Designing a minibinder for a Bacillota mRNA interferase

The target is an mRNA interferase from Bacillota, a type of enzyme that cuts messenger RNA. The sequence used here may be one domain of the full protein.

Target sequence: MMIKRGDVYYADLAGVKGSEQGGIRPVVVVQNDKGNRYSKTIIVAPISKKMSKPPIPTHVIFSNSALSYVSMILCEQLRTIDKSRLGQWICTLDKKTMEKIDHAIMVSLSL

Starting binder, 75 residues: MSKEYRKAYEELKRNMEKSKETPEFEQYVKTFEQWVKELEEDEENNSKDFREFLKKLKELLKELKEALKAKKAAQ

Predicted complex (target, then binder):
């Protein structure tokens, strides 16, 4: 299984509390590809199919036909998960969207 | 505009309407404006439904910017 940065999968994010994004939902892989190849875990950002979250700099919007409408990537809710939590591959985000995610992660982590 | 785009628009509109009474309103409008610009530059998605959605977002942004200007003038 070749997991690459920018891939979108359904993932089981069970075991969350409060305002955390949980359940089975799309996630984007944000871990570097060396880690993706050799680690048992992967770093992801959850994707909300709802536009109910406020427009703050750590939220990235994008549209993709595989998800059928505009979605929001929550770059402040980074999760490390076991690769076994990854389900079906959905799509791979383009370079432009990944650059926006890079910026949103830097904002989230004050880098 | 498809049912899914319409639902997304209505959720976002409600979210932005609620924000009008918060101290974060100006920051939310600035971020929303940046989102609209980014969607305008997205040449990959060119469907009729997406263009209608984008048109609705531009209209909402204009209304929000007017509301922000009015709020500042009343201070």
């Amino acid at each position: 299984m070749m997991i690459k940065r920018g891939d979108v999968y359904y993932a089981d994010l069970a075991g969350v509390k409060g305002s955390e994004q949980g359940g089975i939902r799309p996630v984007v892989v944000v871990q570097n590809d060396k880690g993706n190849r050799y680690s048992k875990t992967i770093i992801v950002a959850p994707i909300s199919k709802k536009m109910s979250k406020p427009p703050i700099p750590t939220h990235v919007i994008f549209s993709n036909s595989a998800l059928s409408y505009v979605s929001m990537i929550l770059c402040e809710q980074l999760r490390t998960i076991d690769k076994s939590r990854l389900g079906q591959w959905i799509c791979t985000l383009d370079k432009k969207t990944m650059e926006k995610i890079d910026h949103a992660i830097m904002v989230s982590l004050s880098l | 505009m498809s049912k899914e785009y319409r639902k997304a628009y209505e959720e976002l509109k409600r979210n932005m309407e609620k924000s009008k009474e918060t101290p974060e309103f100006e920051q939310y409008v600035k971020t929303f404006e940046q989102w609209v610009k980014e969607l305008e530059e997205d040449e990959e998605n060119n469907s009729k439904d997406f263009r209608e959605f984008l048109k609705k977002l531009k209209e909402l942004l204009k209304e929000l910017k007017e509301a922000l200007k009015a709020k500042k003038a009343a201070q």

The site on the target takes in a proline-rich loop from Lys49 to Pro57, a strand from His59 to Ser63, a patch around Tyr69 and Val70, and charged residues including Asp94 and Lys100.

All structures and binding effects here are computed, not measured, and may be mistaken. Each trial makes one substitution in the reference, meaning the best design so far.

Trial 1. Would N45T be worth keeping for binding? Prediction: Not especially; modelled binding barely changes. In a binder loop, Thr45 hydrogen-bonds to target Ser63, but the starting design has no reliable placement on the target to compare with. The start remains the reference.

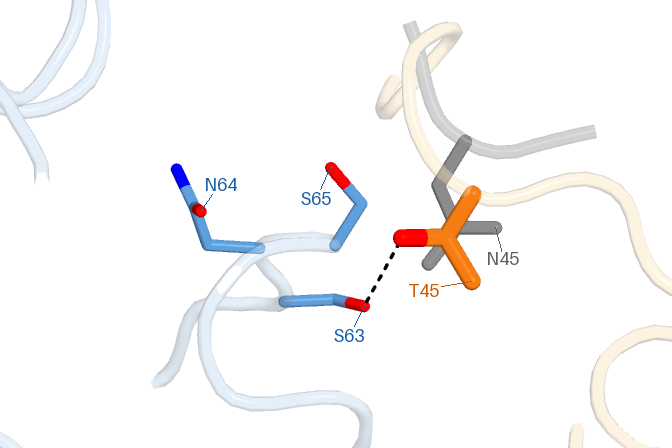
N45T beside target Ser63, with the old side chain in gray, the new one in orange and target residues in blue. The close-ups each come from a single predicted structure, whose polar contacts are dashed; a bond that most other predictions lack is treated as absent in the text.

Trial 2. Does W35Q leave binding better or worse than the reference? Prediction: Better. Gln35, in the binder's second helix, rests against target Ile61, whereas the Trp35 design cannot be placed with confidence. A slim polar side chain may fit beside this strand more easily than a bulky ring system. W35Q is carried forward.

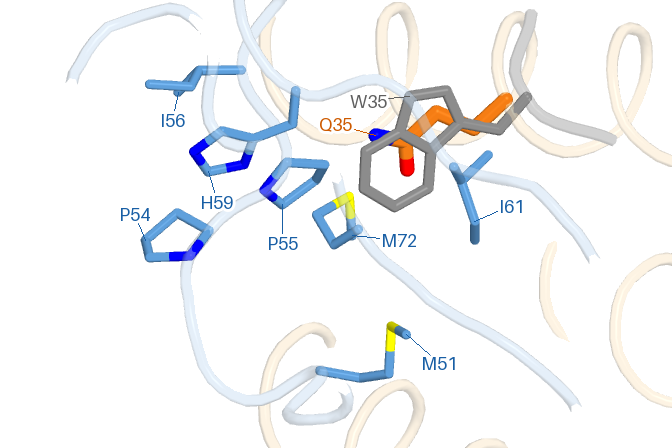
W35Q among target residues including Pro55, His59 and Ile61.

Trial 3. In the model, does Y5A tighten or loosen the complex? Prediction: It loosens it. Tyr5, in the binder's first helix, hydrogen-bonds to target Ser63 and lies against Tyr69 and Val70. With alanine there, the binder has no dependable placement, suggesting that the tyrosine helps anchor it. Tyr5 stays.

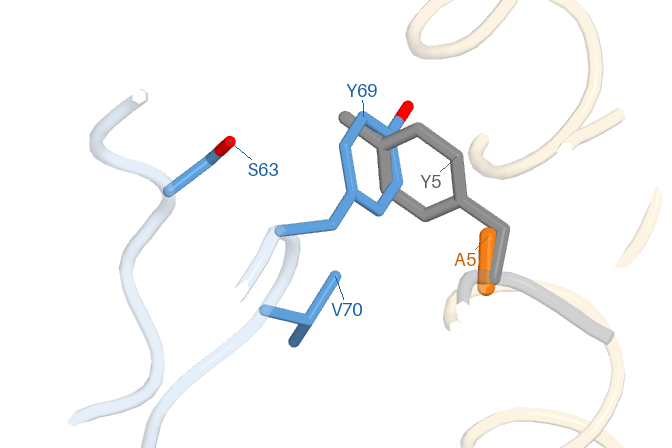
Y5A beside target Ser63, Tyr69 and Val70.

Trial 4. Would binding benefit from adopting F50Y? Prediction: Not noticeably. In the binder's third helix, either ring sits against target Ser63, and the added hydroxyl finds no new partner on the target. The reference keeps Phe50.

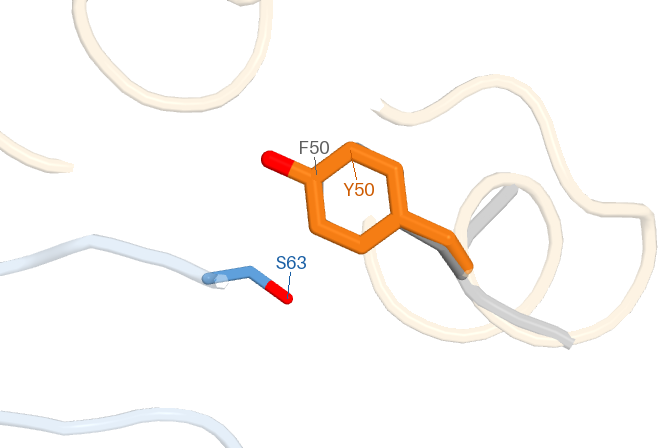
F50Y next to target Ser63.

Trial 5. Is binding expected to be better or worse with E38N? Prediction: Far better. In the second helix, Glu38 touches target Lys100 and makes a backbone hydrogen bond with it; Asn38 keeps only the packing. Elsewhere, binder Leu12 gains contact with target Pro55 as binder Met16 and Tyr28 lose it. Binder Asn15 and Met16 now meet target Pro54, and Asn15 loses a hydrogen bond to the target's Lys53 backbone. This reseating along the loop may matter, since the local contacts do not explain the gain. E38N is carried forward.

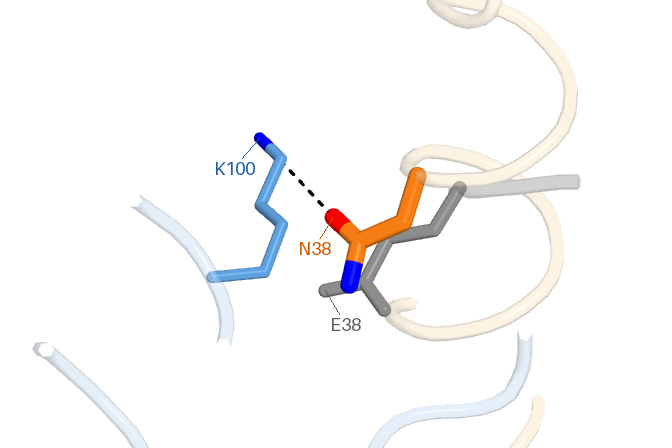
E38N next to target Lys100.

Trial 6. Does N15A tighten or loosen the modelled complex? Prediction: It tightens it. Asn15, in the first helix, hydrogen-bonds to the backbone of target Met51 and touches Ser52, Lys53 and Pro54. Ala15 retains only the Lys53 and Pro54 contacts. A small, helix-favoring residue may sit more comfortably against this loop, even at the cost of a hydrogen bond. N15A joins the reference.

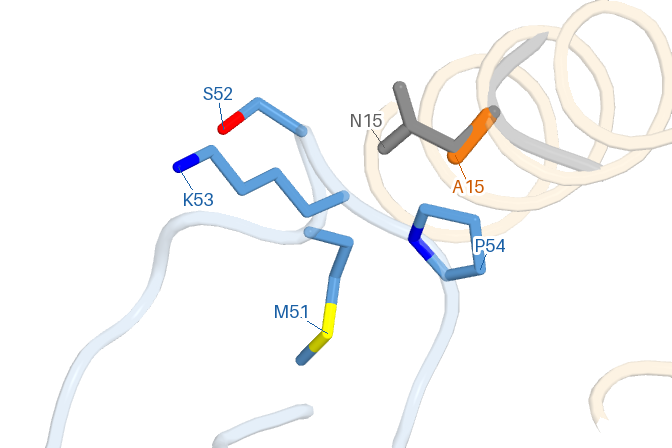
N15A along the target loop from Met51 to Pro54.

Trial 7. If Y5W were adopted, would it be worth keeping? Prediction: No, computed binding declines. Tryptophan still lies against target Tyr69 and Val70 but loses the hydrogen bond to Ser63, and binder Leu12 parts from target Met51 and Ile61. The larger ring may nudge the first helix out of position. Tyr5 stays.

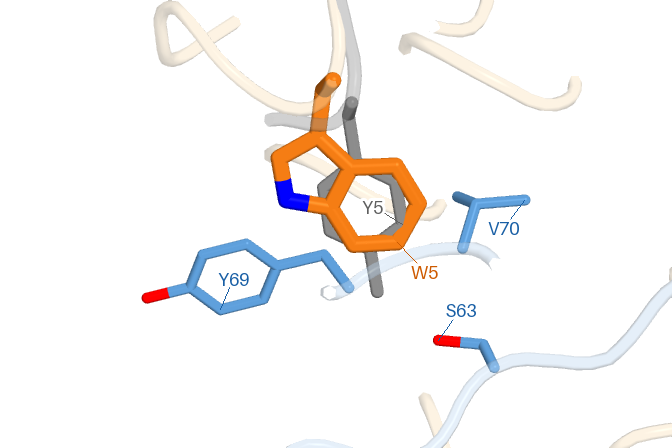
Y5W beside target Ser63, Tyr69 and Val70.

Trial 8. Does Y5G make for better or worse binding than the reference? Prediction: Worse. Gly5 only grazes target Tyr69 and gives up tyrosine's contacts with Ser63 and Val70. Binder Glu4, Ala8 and Leu12 also lose packing, and new contacts from binder Asp42 and Phe53 apparently cannot compensate. Losing the ring probably leaves the first helix poorly supported, and the substitution is dropped.

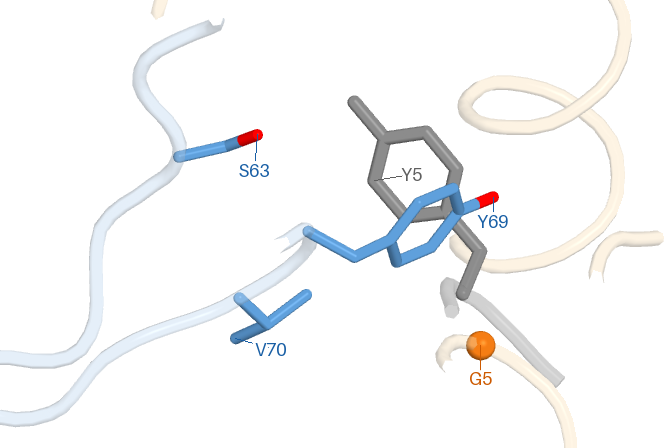
Y5G beside target Ser63, Tyr69 and Val70.

Trial 9. Is the modelled complex tighter or looser with N38E? Prediction: Looser. Both residues touch target Lys100, so the potentially attractive charge brings no evident reward. Binder Leu12 loses target Met51 and Pro55, and binder Ala8 loses target Val70, while binder Met16, Phe32 and Gln35 move against Pro55. As in trial 5, position 38 seems to influence how the whole binder sits. Asn38 stays.

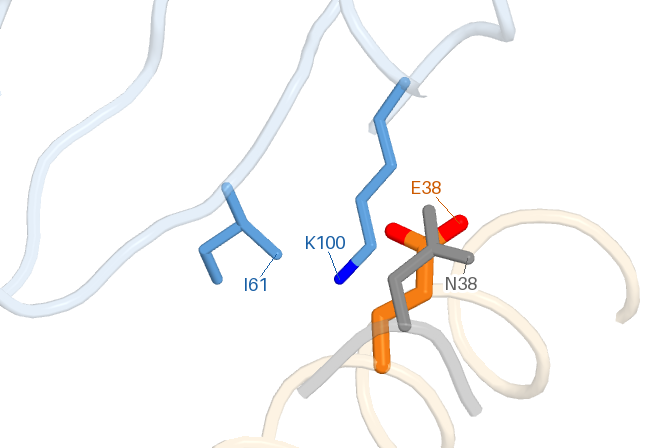
N38E with target Ile61 and Lys100.

Trial 10. Would Y5F be worth adopting for binding? Prediction: Not especially; expected binding is about level. Phe5 keeps the packing against target Tyr69 and Val70 but cannot hydrogen-bond to Ser63. Alongside the alanine, glycine and tryptophan results, this suggests that a ring of this size matters more than the hydroxyl. The reference keeps Tyr5.

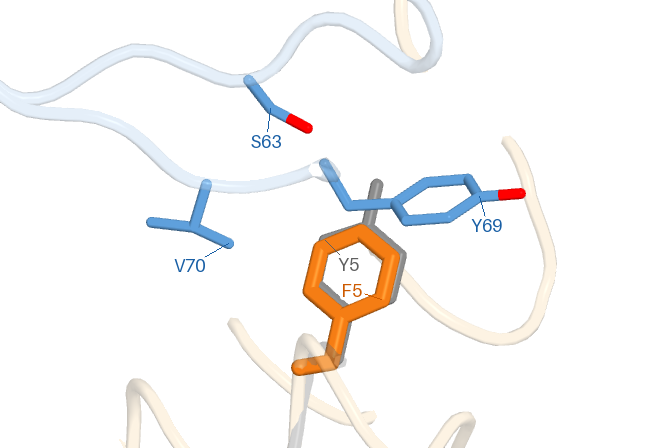
Y5F beside target Ser63, Tyr69 and Val70.

Trial 11. Does the binder hold the target better or worse with L12V? Prediction: Far worse. From the first helix, Leu12 spans target Met51, Pro55 and Ile61, while Val12 reaches only Met51. Binder Gln35 also loses its hydrogen bond to the Ile61 backbone and comes against Pro55. Valine is hydrophobic too, but seems too short to fill this space. Leu12 stays.

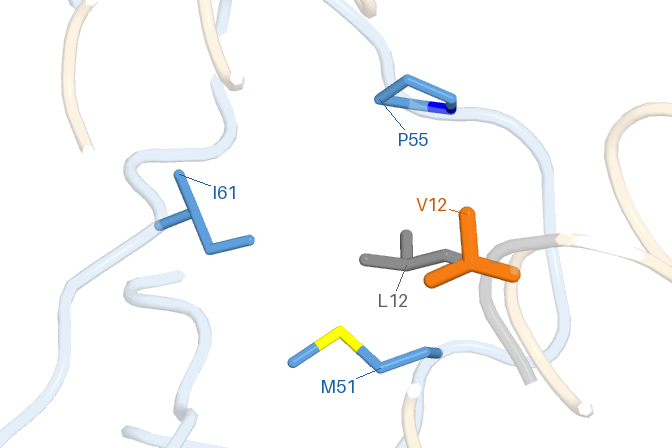
L12V among target Met51, Pro55 and Ile61.

Trial 12. In the model, does Q35Y tighten or loosen the complex? Prediction: It loosens it greatly. In the current reference, Gln35 touches target Ile61 and hydrogen-bonds to the backbone of His59 and Ile61. Tyr35 trades those bonds for broader packing with target Pro55, His59, Ile61 and Met72. Despite gains elsewhere, binder Leu12 loses Pro55 and Ile61, and binder Ala8 loses target Val70. As with tryptophan, a large ring appears to suit this strand less well than an amide, which can both donate and accept hydrogen bonds. Gln35 stays.

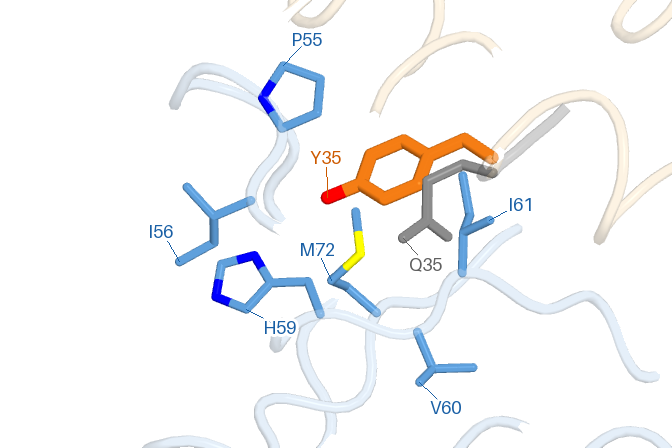
Q35Y among target residues including Pro55, His59, Ile61 and Met72.

Trial 13. Would F50Y be worth keeping on the current reference? Prediction: Not especially; computed binding hardly moves. Phenylalanine and tyrosine again both rest against target Ser63, so the hydroxyl seems to add little. Phe50 is retained.

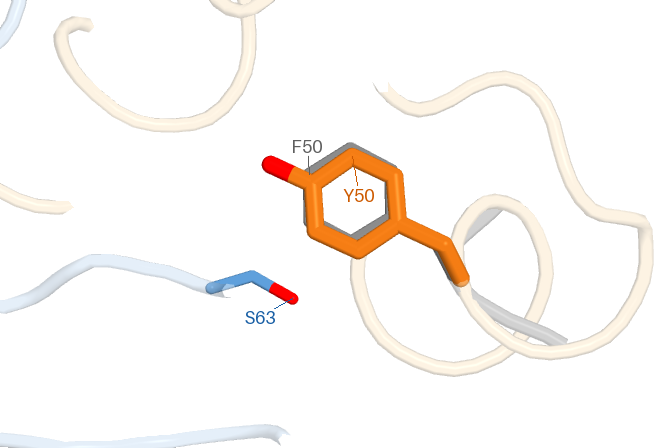
F50Y next to target Ser63.

Trial 14. Does A8E leave binding better or worse than the reference? Prediction: Far worse. Ala8, in the first helix, tucks against target Val70. Glu8 instead reaches target Lys50 and Met51, hydrogen-bonding to the Met51 backbone. Binder Glu11 loses its hold on Met51, binder Tyr5 switches its hydrogen bond from target Ser63 to the Val70 backbone, and binder Lys7 nears the like-charged Lys50. The long side chain probably forces a less favorable fit, and Ala8 stays.

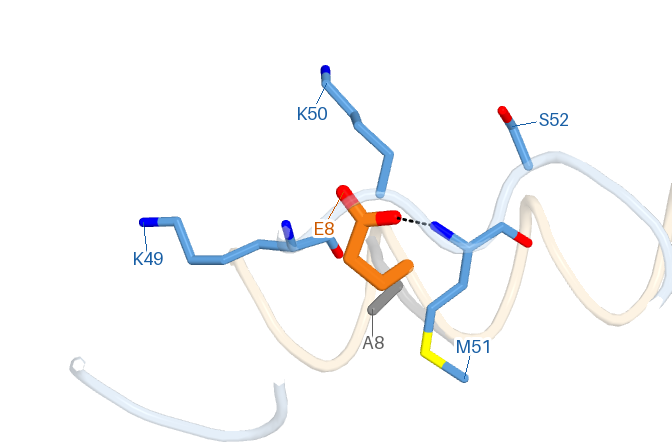
A8E beside target Lys49 to Ser52, with the old binder laid onto the new pose.

Trial 15. Does E4S tighten or loosen the modelled complex? Prediction: Neither. Near the start of the first helix, serine touches target Tyr69 as glutamate does, suggesting that this contact needs neither length nor charge. The reference keeps Glu4.

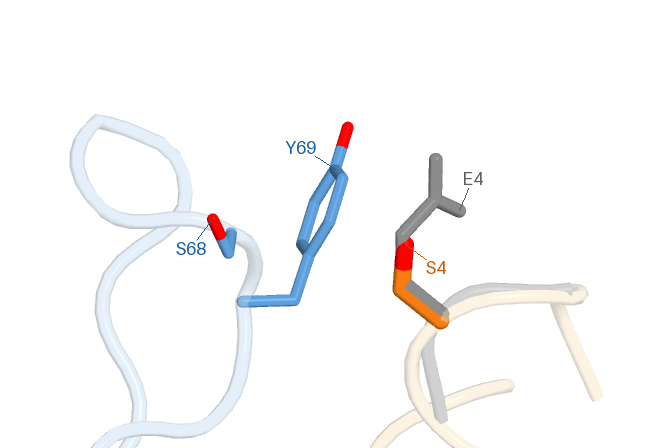
E4S beside target Ser68 and Tyr69.

Trial 16. Would binding benefit from E44D? Prediction: Not appreciably. In the binder loop, either acid lies close to the negatively charged target Asp94, so shortening the side chain presumably leaves any repulsion in place. Glu44 is retained.

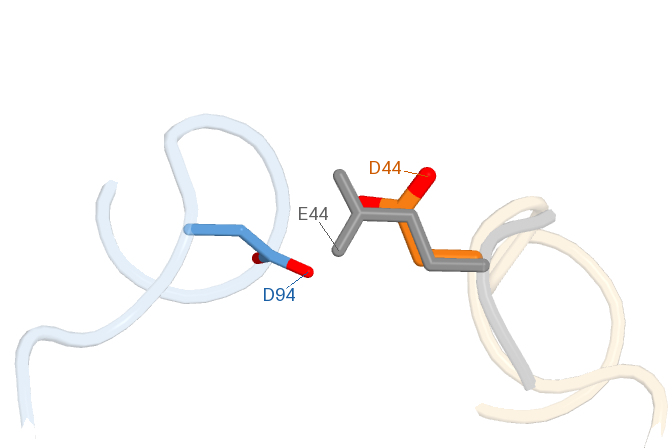
E44D near target Asp94.

Trial 17. Is binding expected to be better or worse with E11D? Prediction: Neither; it looks about equal. Glu11, in the first helix, touches target Met51 and hydrogen-bonds to its backbone. The shorter Asp11 keeps only the packing, so that bond appears dispensable. The reference keeps Glu11.

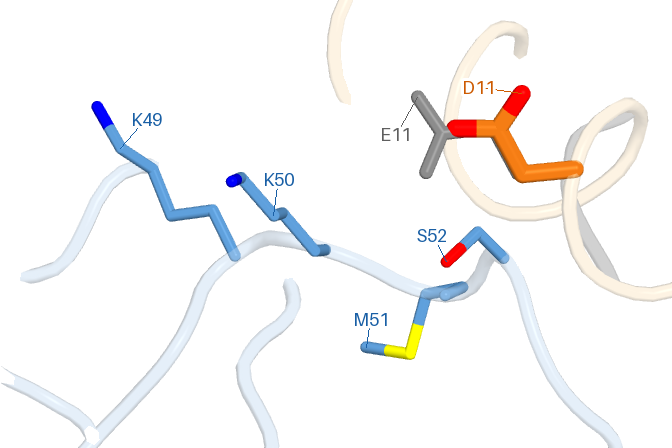
E11D along the target loop from Lys49 to Ser52.

Trial 18. Is the modelled complex tighter or looser with A8T? Prediction: Looser. Thr8 keeps alanine's contact with target Val70 and adds Met51. However, binder Tyr5 loses its hydrogen bond to target Ser63, and binder Leu12 loses target Ile61. As with glutamate, extra bulk here seems to unsettle the neighbors. Ala8 stays.

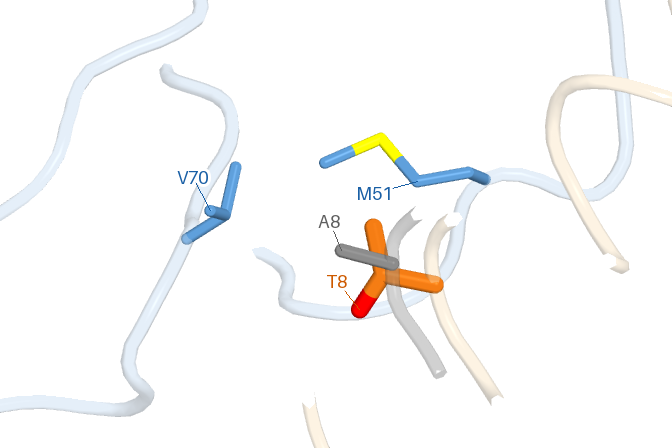
A8T with target Met51 and Val70.

Trial 19. If E4H were adopted, would it be worth keeping? Prediction: Not especially; modelled binding barely changes. Histidine meets target Tyr69, as glutamate and serine do, which points to a tolerant position. The reference is unchanged.

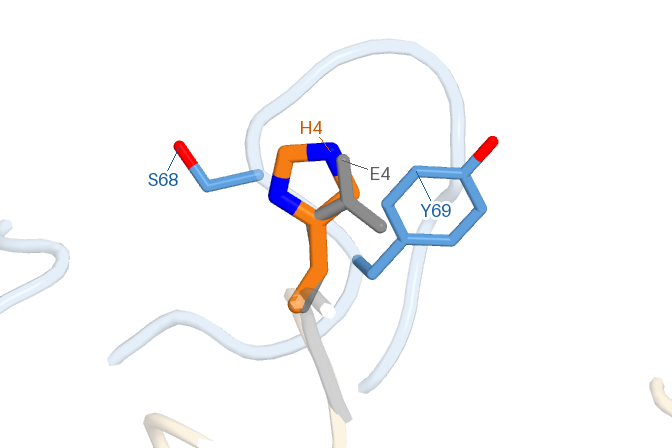
E4H beside target Ser68 and Tyr69.

The best design overall carries W35Q, E38N and N15A. It is predicted to bind far better than the start, with a confidently modelled interface.

Final sequence: MSKEYRKAYEELKRAMEKSKETPEFEQYVKTFEQQVKNLEEDEENNSKDFREFLKKLKELLKELKEALKAKKAAQ

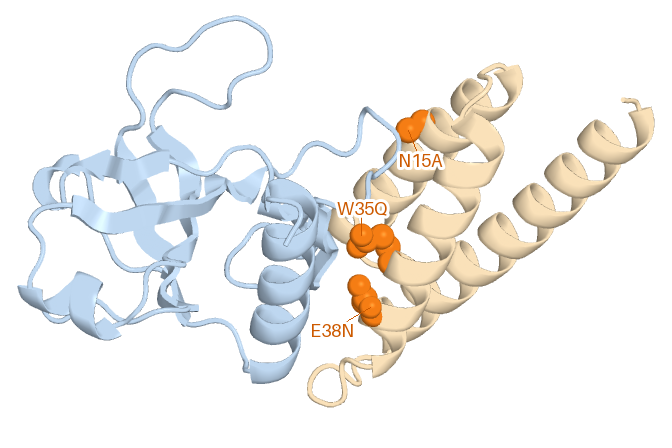
The final complex, with the target in pale blue, the binder in pale orange and the side chains that differ from the start as orange spheres.

For this target, the predictions favor a closely fitted first helix. That means tyrosine or phenylalanine at binder position 5 against target Tyr69 and Val70, and leucine at 12 to span target Met51, Pro55 and Ile61. Small alanines are preferred at 8, facing target Val70, and at 15, facing target Lys53 and Pro54. On the second helix, they favor glutamine at 35 to hydrogen-bond with the target strand's backbone, and asparagine over glutamate at 38, although target Lys100 is close by.

The predictions argue against removing or enlarging the ring at binder position 5, adding bulk at 8, shortening the side chain at 12, or placing a large aromatic at 35. The substitutions tried at 4, 11, 44, 45 and 50 make little difference. Across the series, extra contacts at one position are not predicted to help when they cost Tyr5 or Leu12 their fit.